User: The target is an Acinetobacter protein containing a regulator of ribonuclease activity B domain, and the binder is a nanobody.

Target sequence: MQNEIDEASTLNTLNRMSNAGLDLTQPRLFDFQLWLPNQGAAIQISQEVFNMGFKASIYQDDEDRSWTCECSKVIIPSFENVIEIERKLHFLAQSYDGYSDGFGTMG

Starting nanobody: QVQLVESGGALVQPGGSLRLSCAASGFTVSTGIMRWYRQAPGKEREWVAGMYNRGGTTSYEDSVKGRFTISRDDARNTVYLQMNSLKPEDTAVYYCNVGKLNPYWGQGTQVTVSS

The two are predicted to dock like this:
Amino acid sequence: MQNEIDEASTLNTLNRMSNAGLDLTQPRLFDFQLWLPNQGAAIQISQEVFNMGFKASIYQDDEDRSWTCECSKVIIPSFENVIEIERKLHFLAQSYDGYSDGFGTMG
Amino acid sequence: QVQLVESGGALVQPGGSLRLSCAASGFTVSTGIMRWYRQAPGKEREWVAGMYNRGGTTSYEDSVKGRFTISRDDARNTVYLQMNSLKPEDTAVYYCNVGKLNPYWGQGTQVTVSS
């Protein structure tokens, strides 16, 4: 089963940010969302992404009761840098039955 | 290019049923997290249902549990929302979504429940 990040989707998202006025050549605090099925998974993955150099926070989604790990890091958000991070985080999340759930910045 | 196209909205009587479709392109529905939202006139968009992994883990907002079912057809790259026992308060534009921080939305499909 193919569990890869869709590169076309990532490029489209970065293009939308650029078209909206975000300068992608400058360091930006980027947030990467990981969806986790339970609290234990969220706690474990938060410790791992912290050791990878991210700020990590977890919370339970009040609506669907799933868990989110928000992984934040200052990066220059080129396509190559973003896709590399997405792949690493998605690969890690799969070991906890989780998935990458997008990225963003506070602009 | 990611695109989502909702369809299937209609005028129905209370107690009726509808099935909404969300046809996706540029994105494989079985690899991601698909969600349905709705927005009634004068209200904020609210989450309705989600499908969260390849095993089909699903979750529902309390007021639709037991009445709505999210499902997926991987061959058609399409997500469905089966809505049964419809009530006037289910009247809204329904949107499918992928992505949380930088979301993609369809144009929406209108569901109207009225006698």
């Amino acid at each position: 089963m193919q569990n890869e990040i869709d590169e076309a989707s990532t490029l489209n998202t970065l293009n939308r940010m650029s078209n909206a006025g975000l300068d992608l050549t400058q360091p930006r605090l980027f947030d990467f969302q990981l969806w986790l099925p339970n609290q234990g998974a969220a706690i474990q993955i938060s410790q791992e992404v912290f050791n990878m150099g991210f700020k990590a926070s977890i919370y339970q989604d009040d609506e669907d009761r799933s868990w989110t790990c928000e992984c934040s890091k200052v990066i220059i958000p080129s396509f190559e840098n973003v896709i590399e991070i997405e792949r690493k985080l998605h690969f890690l999340a799969q070991s906890y039955d989780g998935y990458s759930d997008g990225f963003g910045t506070m602009g | 290019q990611v695109q989502l196209v909702e369809s299937g909205g209609a005028l129905v009587q209370p107690g009726g049923s509808l099935r909404l479709s969300c046809a996706a392109s540029g994105f494989t529905v079985s690899t991601g997290i698909m969600r349905w939202y709705r927005q009634a006139p004068g209200k904020e968009r609210e989450w309705v249902a989600g499908m969260y992994n390849r095993g089909g883990t699903t979750s529902y907002e309390d007021s639709v549990k037991g009445r709505f079912t999210i499902s997926r057809d991987d061959a058609r790259n399409t997500v469905y929302l089966q809505m049964n026992s419809l009530k006037p308060e289910d009247t809204a534009v329904y949107y499918c979504n992928v992505g949380k921080l930088n979301p993609y939305w369809g144009q929406g499909t209108q569901v109207t429940v009225s006698s």

Where is the site?

Reply: It spans a target helix bearing Thr13 and Arg16, strands bearing Trp35, Tyr99 and Asp101, and nearby acidic loops. Numbering is sequential along each chain, with no antibody scheme. All structures and effects here are computed, not measured, and come from comparing predicted interfaces. Each mutant is judged against the parent, the best design so far.

User: In the nanobody's CDR3, Lys100 forms a salt bridge with target Asp61 and hydrogen-bonds to Thr68, while Tyr104 touches target Thr13 and Arg16. Does K100L with Y104L enhance affinity?

Reply: No, predicted affinity is diminished, and the model finds no reliable pose. Leucine can replace neither side chain's polar bonds, though either mutation could be responsible.

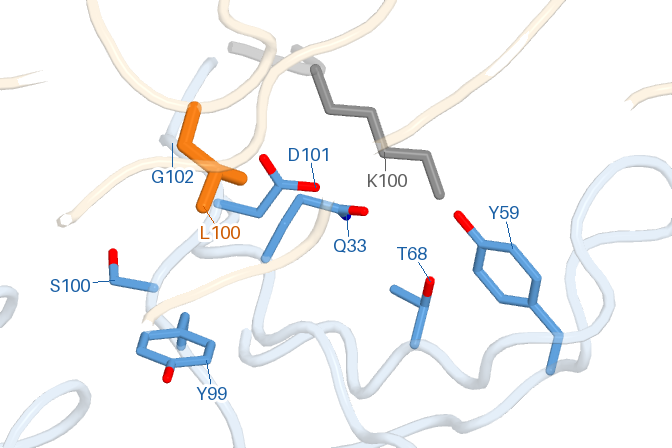
K100L overlaid on the parent's pose near target Thr68 and Asp101, with the old side chain gray, the new orange and target residues blue. The close-ups each come from a single predicted structure, whose polar contacts are dashed; the discussion ignores those that don't recur across predictions.

User: Thr31 in CDR1 only grazes target Tyr99. Would T31N outcompete the parent?

Reply: Plausibly it would, by prediction, so it becomes the parent. Asn31 hydrogen-bonds to the backbone of target Glu4, which its longer polar side chain may reach more easily. Binder Tyr104 also gains hydrogen bonds to target Asn12 and Arg16.

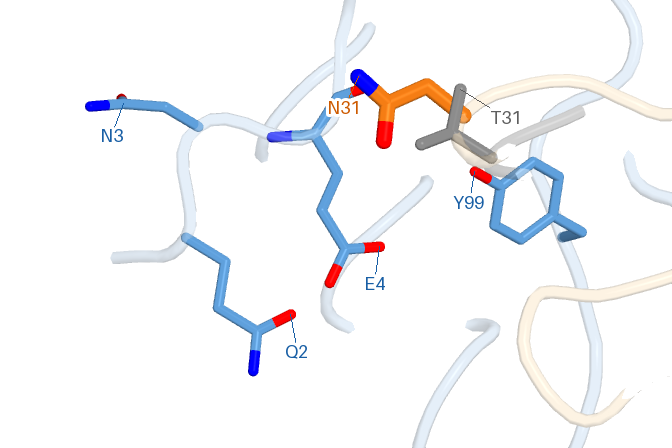
T31N near target Glu4 and Tyr99.

User: Arg35 in CDR1 forms a salt bridge with target Asp101. Is R35A beneficial?

Reply: No, it is predicted to be highly detrimental, with no dependable pose. Alanine probably leaves that carboxylate without its partner.

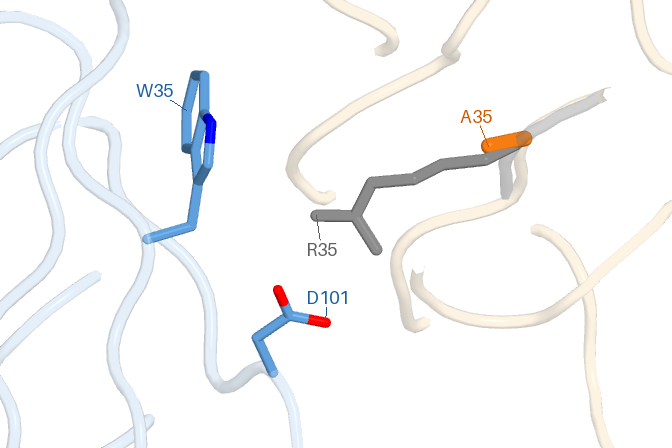
R35A overlaid on the parent's pose by target Trp35 and Asp101.

User: Tyr52 in CDR2 rests against target Trp35 and Asp64, hydrogen-bonding to the latter. Is Y52L an upgrade?

Reply: No, it's a large predicted downgrade, and the placement is uncertain. Leucine lacks the ring and hydroxyl, and its shape may fit poorly here.

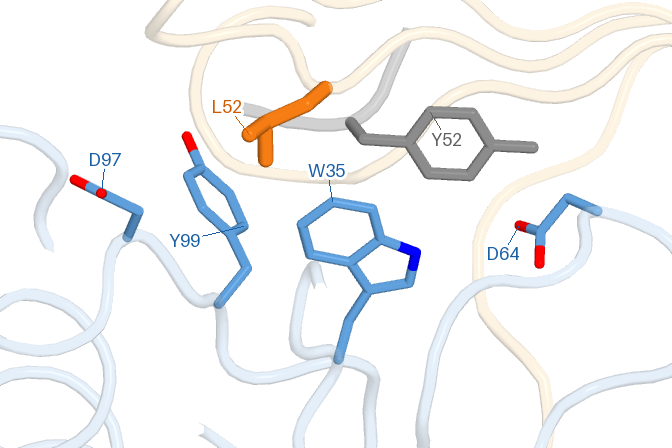
Y52L near target Trp35, Asp64 and Tyr99.

User: Leu101 in CDR3 nestles against target Asp31, Gln33, Phe103 and Gly104. Is binding preserved with L101I?

Reply: No, predicted binding is reduced, without a trustworthy pose. Isoleucine is equally large but branches closer to the backbone, so shape seems to matter against these strands.

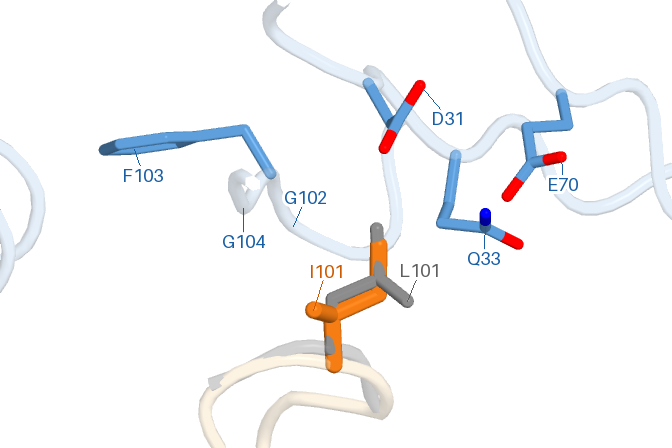
L101I near target Asp31, Gln33 and Phe103.

User: Gly55 in CDR2 has no lasting target contact. Does G55E enhance affinity?

Reply: No, predicted affinity falls sharply, and no convincing pose emerges. Lost contacts can't explain it. The loop may need glycine's flexibility, or target Asp97 may repel the glutamate.

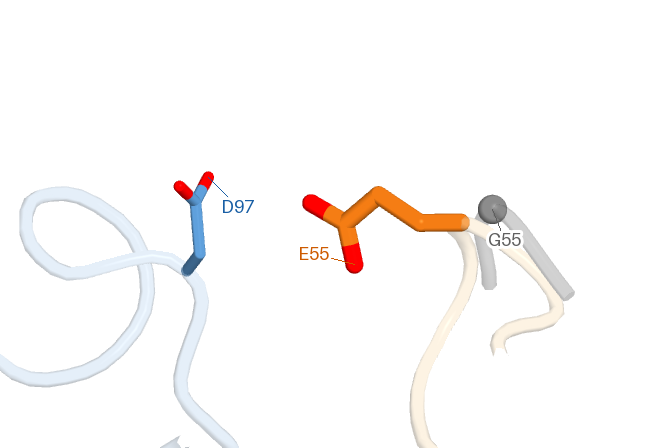
G55E overlaid on the parent's pose near target Asp97.

User: Binder Tyr52 still touches target Trp35 and Asp64, and Gly99 in CDR3 just brushes Asp101. Would Y52V with G99N outcompete the parent?

Reply: The model suggests it would, and both mutations are kept. Val52 sits against target Trp35 and Tyr99, and Asn99 against Asp101 and Gly102. Binder Lys100 gains a backbone hydrogen bond to Asp101, and Thr28 gains a bond to target Asp6, while Tyr104 loses its bond to Arg16. Valine may fit where leucine did not, or Asn99 may compensate for losing tyrosine; the pair can't be separated.

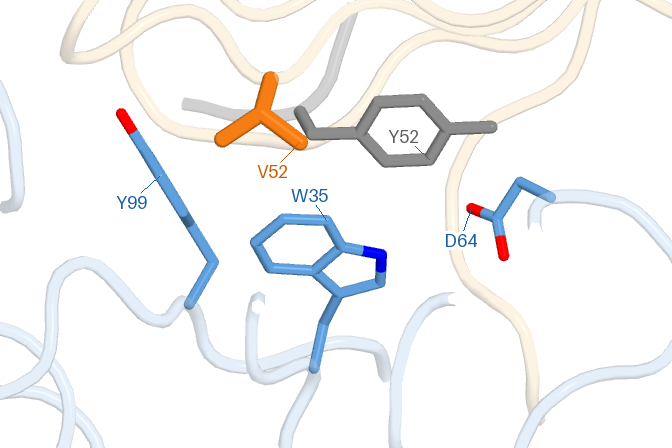
Y52V near target Trp35, Asp64 and Tyr99.

User: Thr28 in CDR1 hydrogen-bonds to target Asp6 through both backbone and side chain. Is T28D beneficial?

Reply: No, it looks strongly detrimental in the model, with no settled pose. Swapping a hydrogen-bond donor for a carboxylate likely repels Asp6.

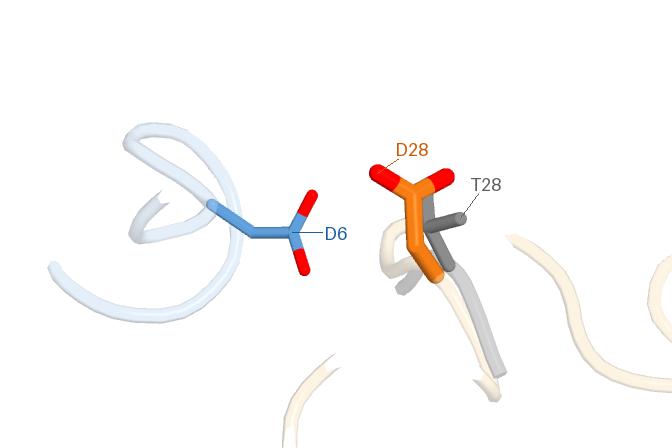
T28D overlaid on the parent's pose beside target Asp6.

User: Gly32 in CDR1 makes no consistent contact, and Arg35 pairs with target Asp101. Is G32L with R35D an upgrade?

Reply: No, it's a steep predicted downgrade, lacking a reliable pose. Asp35 would face a like charge. Since removing the arginine alone fares badly, this says little about Leu32.

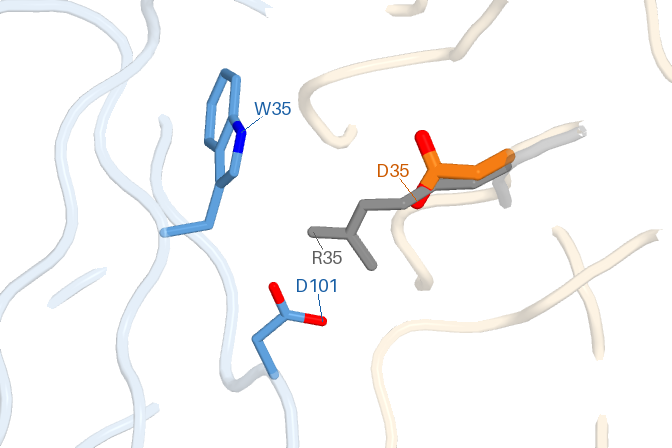
R35D overlaid on the parent's pose by target Trp35 and Asp101.

User: Binder Gly32 still has no regular partner, while Arg54 in CDR2 leans on target Tyr99 and bonds to it through its backbone. Is binding preserved with G32K and R54K?

Reply: Preserved and improved, the model predicts, so both join the parent. Lys32 finds no stable contact, and Lys54 keeps only the backbone bond. Binder Pro103 gains a backbone bond to target Arg16, while Thr28 loses a bond to Asp6. These contacts don't clearly explain the gain, though extra positive charge may suit this acidic target.

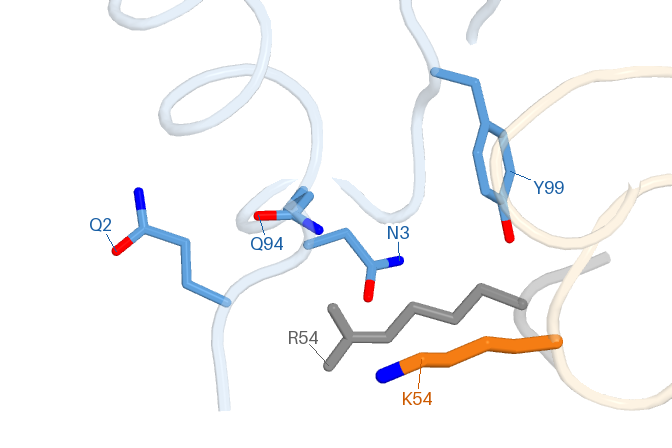
R54K near target Gln94 and Tyr99.

User: Binder Arg35 retains its salt bridge to target Asp101. Does R35E enhance affinity?

Reply: No, predicted affinity is greatly diminished, and the pose is unresolved. As with alanine and aspartate, the missing positive charge is the likely cause.

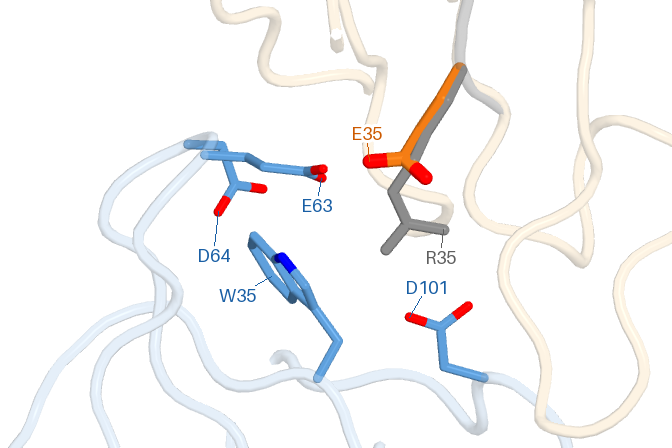
R35E overlaid on the parent's pose near target Glu63, Asp64 and Asp101.

User: Binder Tyr104 hydrogen-bonds to target Asn12 and Thr13 and lies against Arg16. Would Y104R outcompete the parent?

Reply: No, it is expected to lose heavily. Arg104 lands near target Arg16, and binder Asn102 loses its contacts with Thr13 and Arg16. Charge repulsion and the missing ring probably both loosen the hold on the helix.

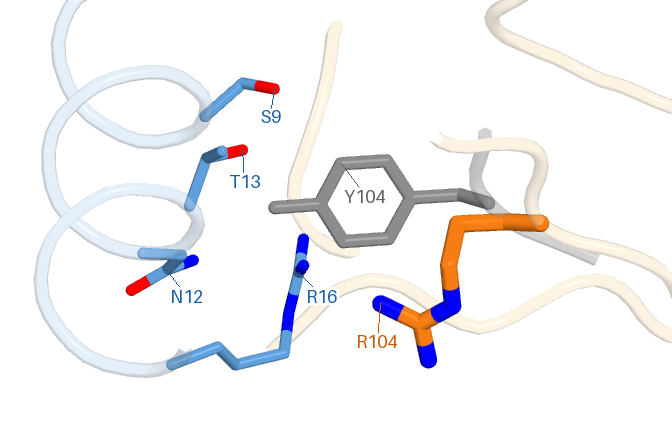
Y104R near target Asn12, Thr13 and Arg16.

User: Pro103 in CDR3 accepts a backbone hydrogen bond from target Arg16. Is P103D beneficial?

Reply: No, it is computed to be very detrimental, with no credible pose. Although aspartate could pair with arginine, proline's rigidity may be what positions this loop.

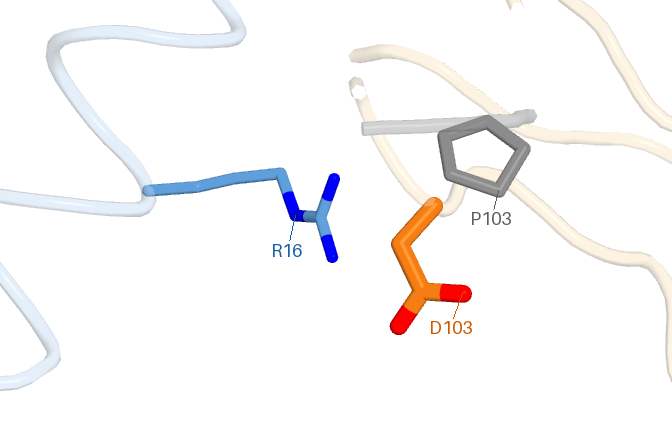
P103D beside target Arg16.

User: Ile33 in CDR1 presses against target Trp35, Tyr99 and Asp101. Is I33V an upgrade?

Reply: Yes, it's a predicted upgrade and becomes the parent. Val33 keeps both aromatic contacts and releases Asp101. Binder Asn53 trades packing on target Tyr99 for a backbone bond, Lys54 gains a salt bridge to Asp97, and Tyr104 loses its bond to Asn12. The smaller side chain may let CDR2 settle differently.

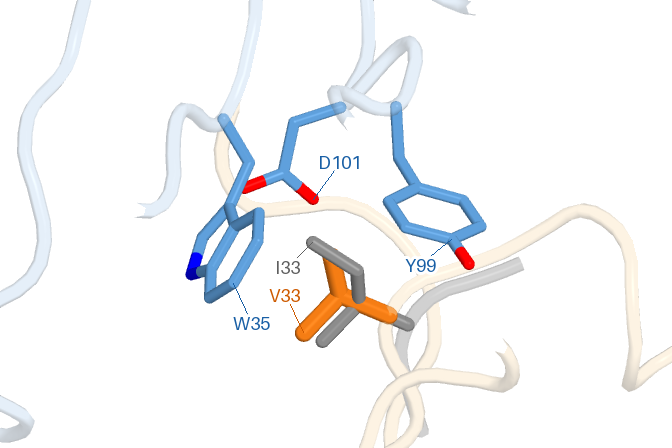
I33V near target Trp35, Tyr99 and Asp101.

User: Binder Lys54 now has that bridge to target Asp97 and a backbone bond to Tyr99. Is binding preserved with K54V?

Reply: Yes, predicted binding is essentially preserved, and the parent stays. Val54 makes no persistent contact, so the bridge seems dispensable, perhaps because water competes for it.

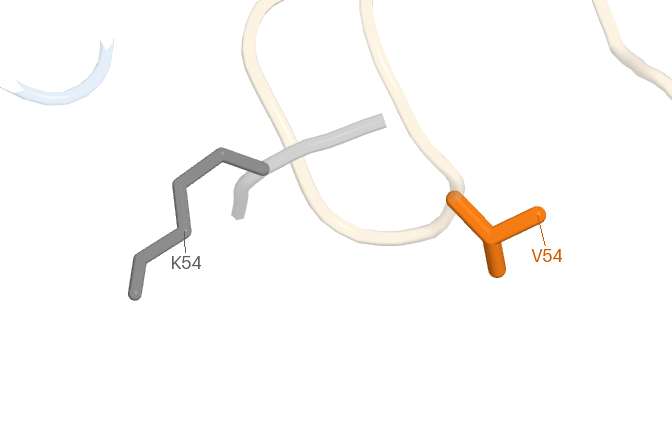
K54V, with the parent overlaid on the mutant's pose and no target residue close enough to draw.

User: Binder Val52 rests on target Trp35 and Tyr99. Does V52R enhance affinity?

Reply: No, predicted affinity is much diminished. The nanobody adopts a different pose, with Arg52 forming a salt bridge to target Asp101. A long, charged side chain probably can't fit where valine sat.

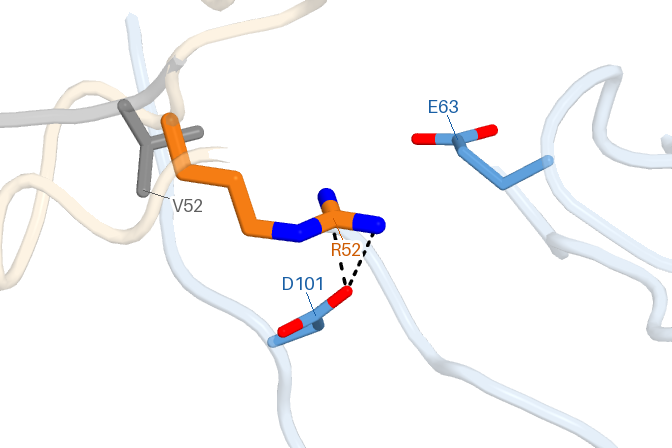
V52R near target Glu63 and Asp101, with the parent overlaid on the mutant's pose.

User: Binder Asn99 touches target Asp101 and Gly102, and Pro103 bonds to Arg16 through its backbone. Would N99G with P103A outcompete the parent?

Reply: No, it is expected to lose by a wide margin, with no firm pose. Both mutations could make CDR3 floppier, and glycine removes side-chain packing, but neither can be singled out.

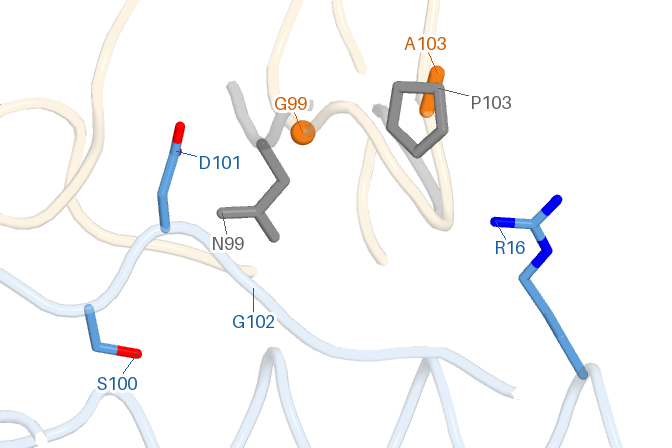
N99G and P103A near target Arg16, Asp101 and Gly102.

User: Which design is best overall?

Reply: The parent carrying T31N, G32K, I33V, Y52V, R54K and G99N. Its interface is confidently modelled, and its predicted binding is far better than the starting nanobody's.

Final sequence: QVQLVESGGALVQPGGSLRLSCAASGFTVSNKVMRWYRQAPGKEREWVAGMVNKGGTTSYEDSVKGRFTISRDDARNTVYLQMNSLKPEDTAVYYCNVNKLNPYWGQGTQVTVSS

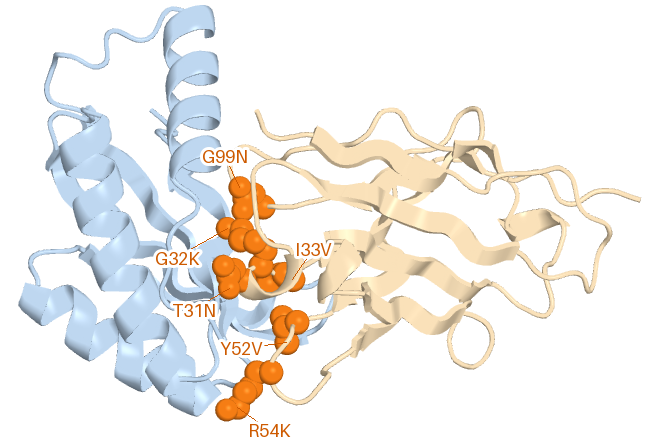
The final complex, with the target pale blue, the binder pale orange and side chains that differ from the start as orange spheres.

User: What does this target want from a binder?

Reply: The predictions favor arginine at binder position 35, opposite target Asp101, and compact hydrophobic valines at 33 and 52, against Trp35 and Tyr99. In CDR1, they also favor a hydrogen-bond donor at 28, facing Asp6, and asparagine over threonine at 31.

In CDR3, the favored design lays Asn99 and Leu101 against the target's strands, pairs Lys100 with Asp61 and Glu63, and meets the helix with rigid Pro103 and aromatic Tyr104. Evidence for Asn99 and Lys100 comes only from double mutants. Position 54 appears tolerant.

The predictions disfavor acidic residues at binder positions 28, 35, 55 and 103, arginine at 52 or 104, and even the conservative swap to isoleucine at 101.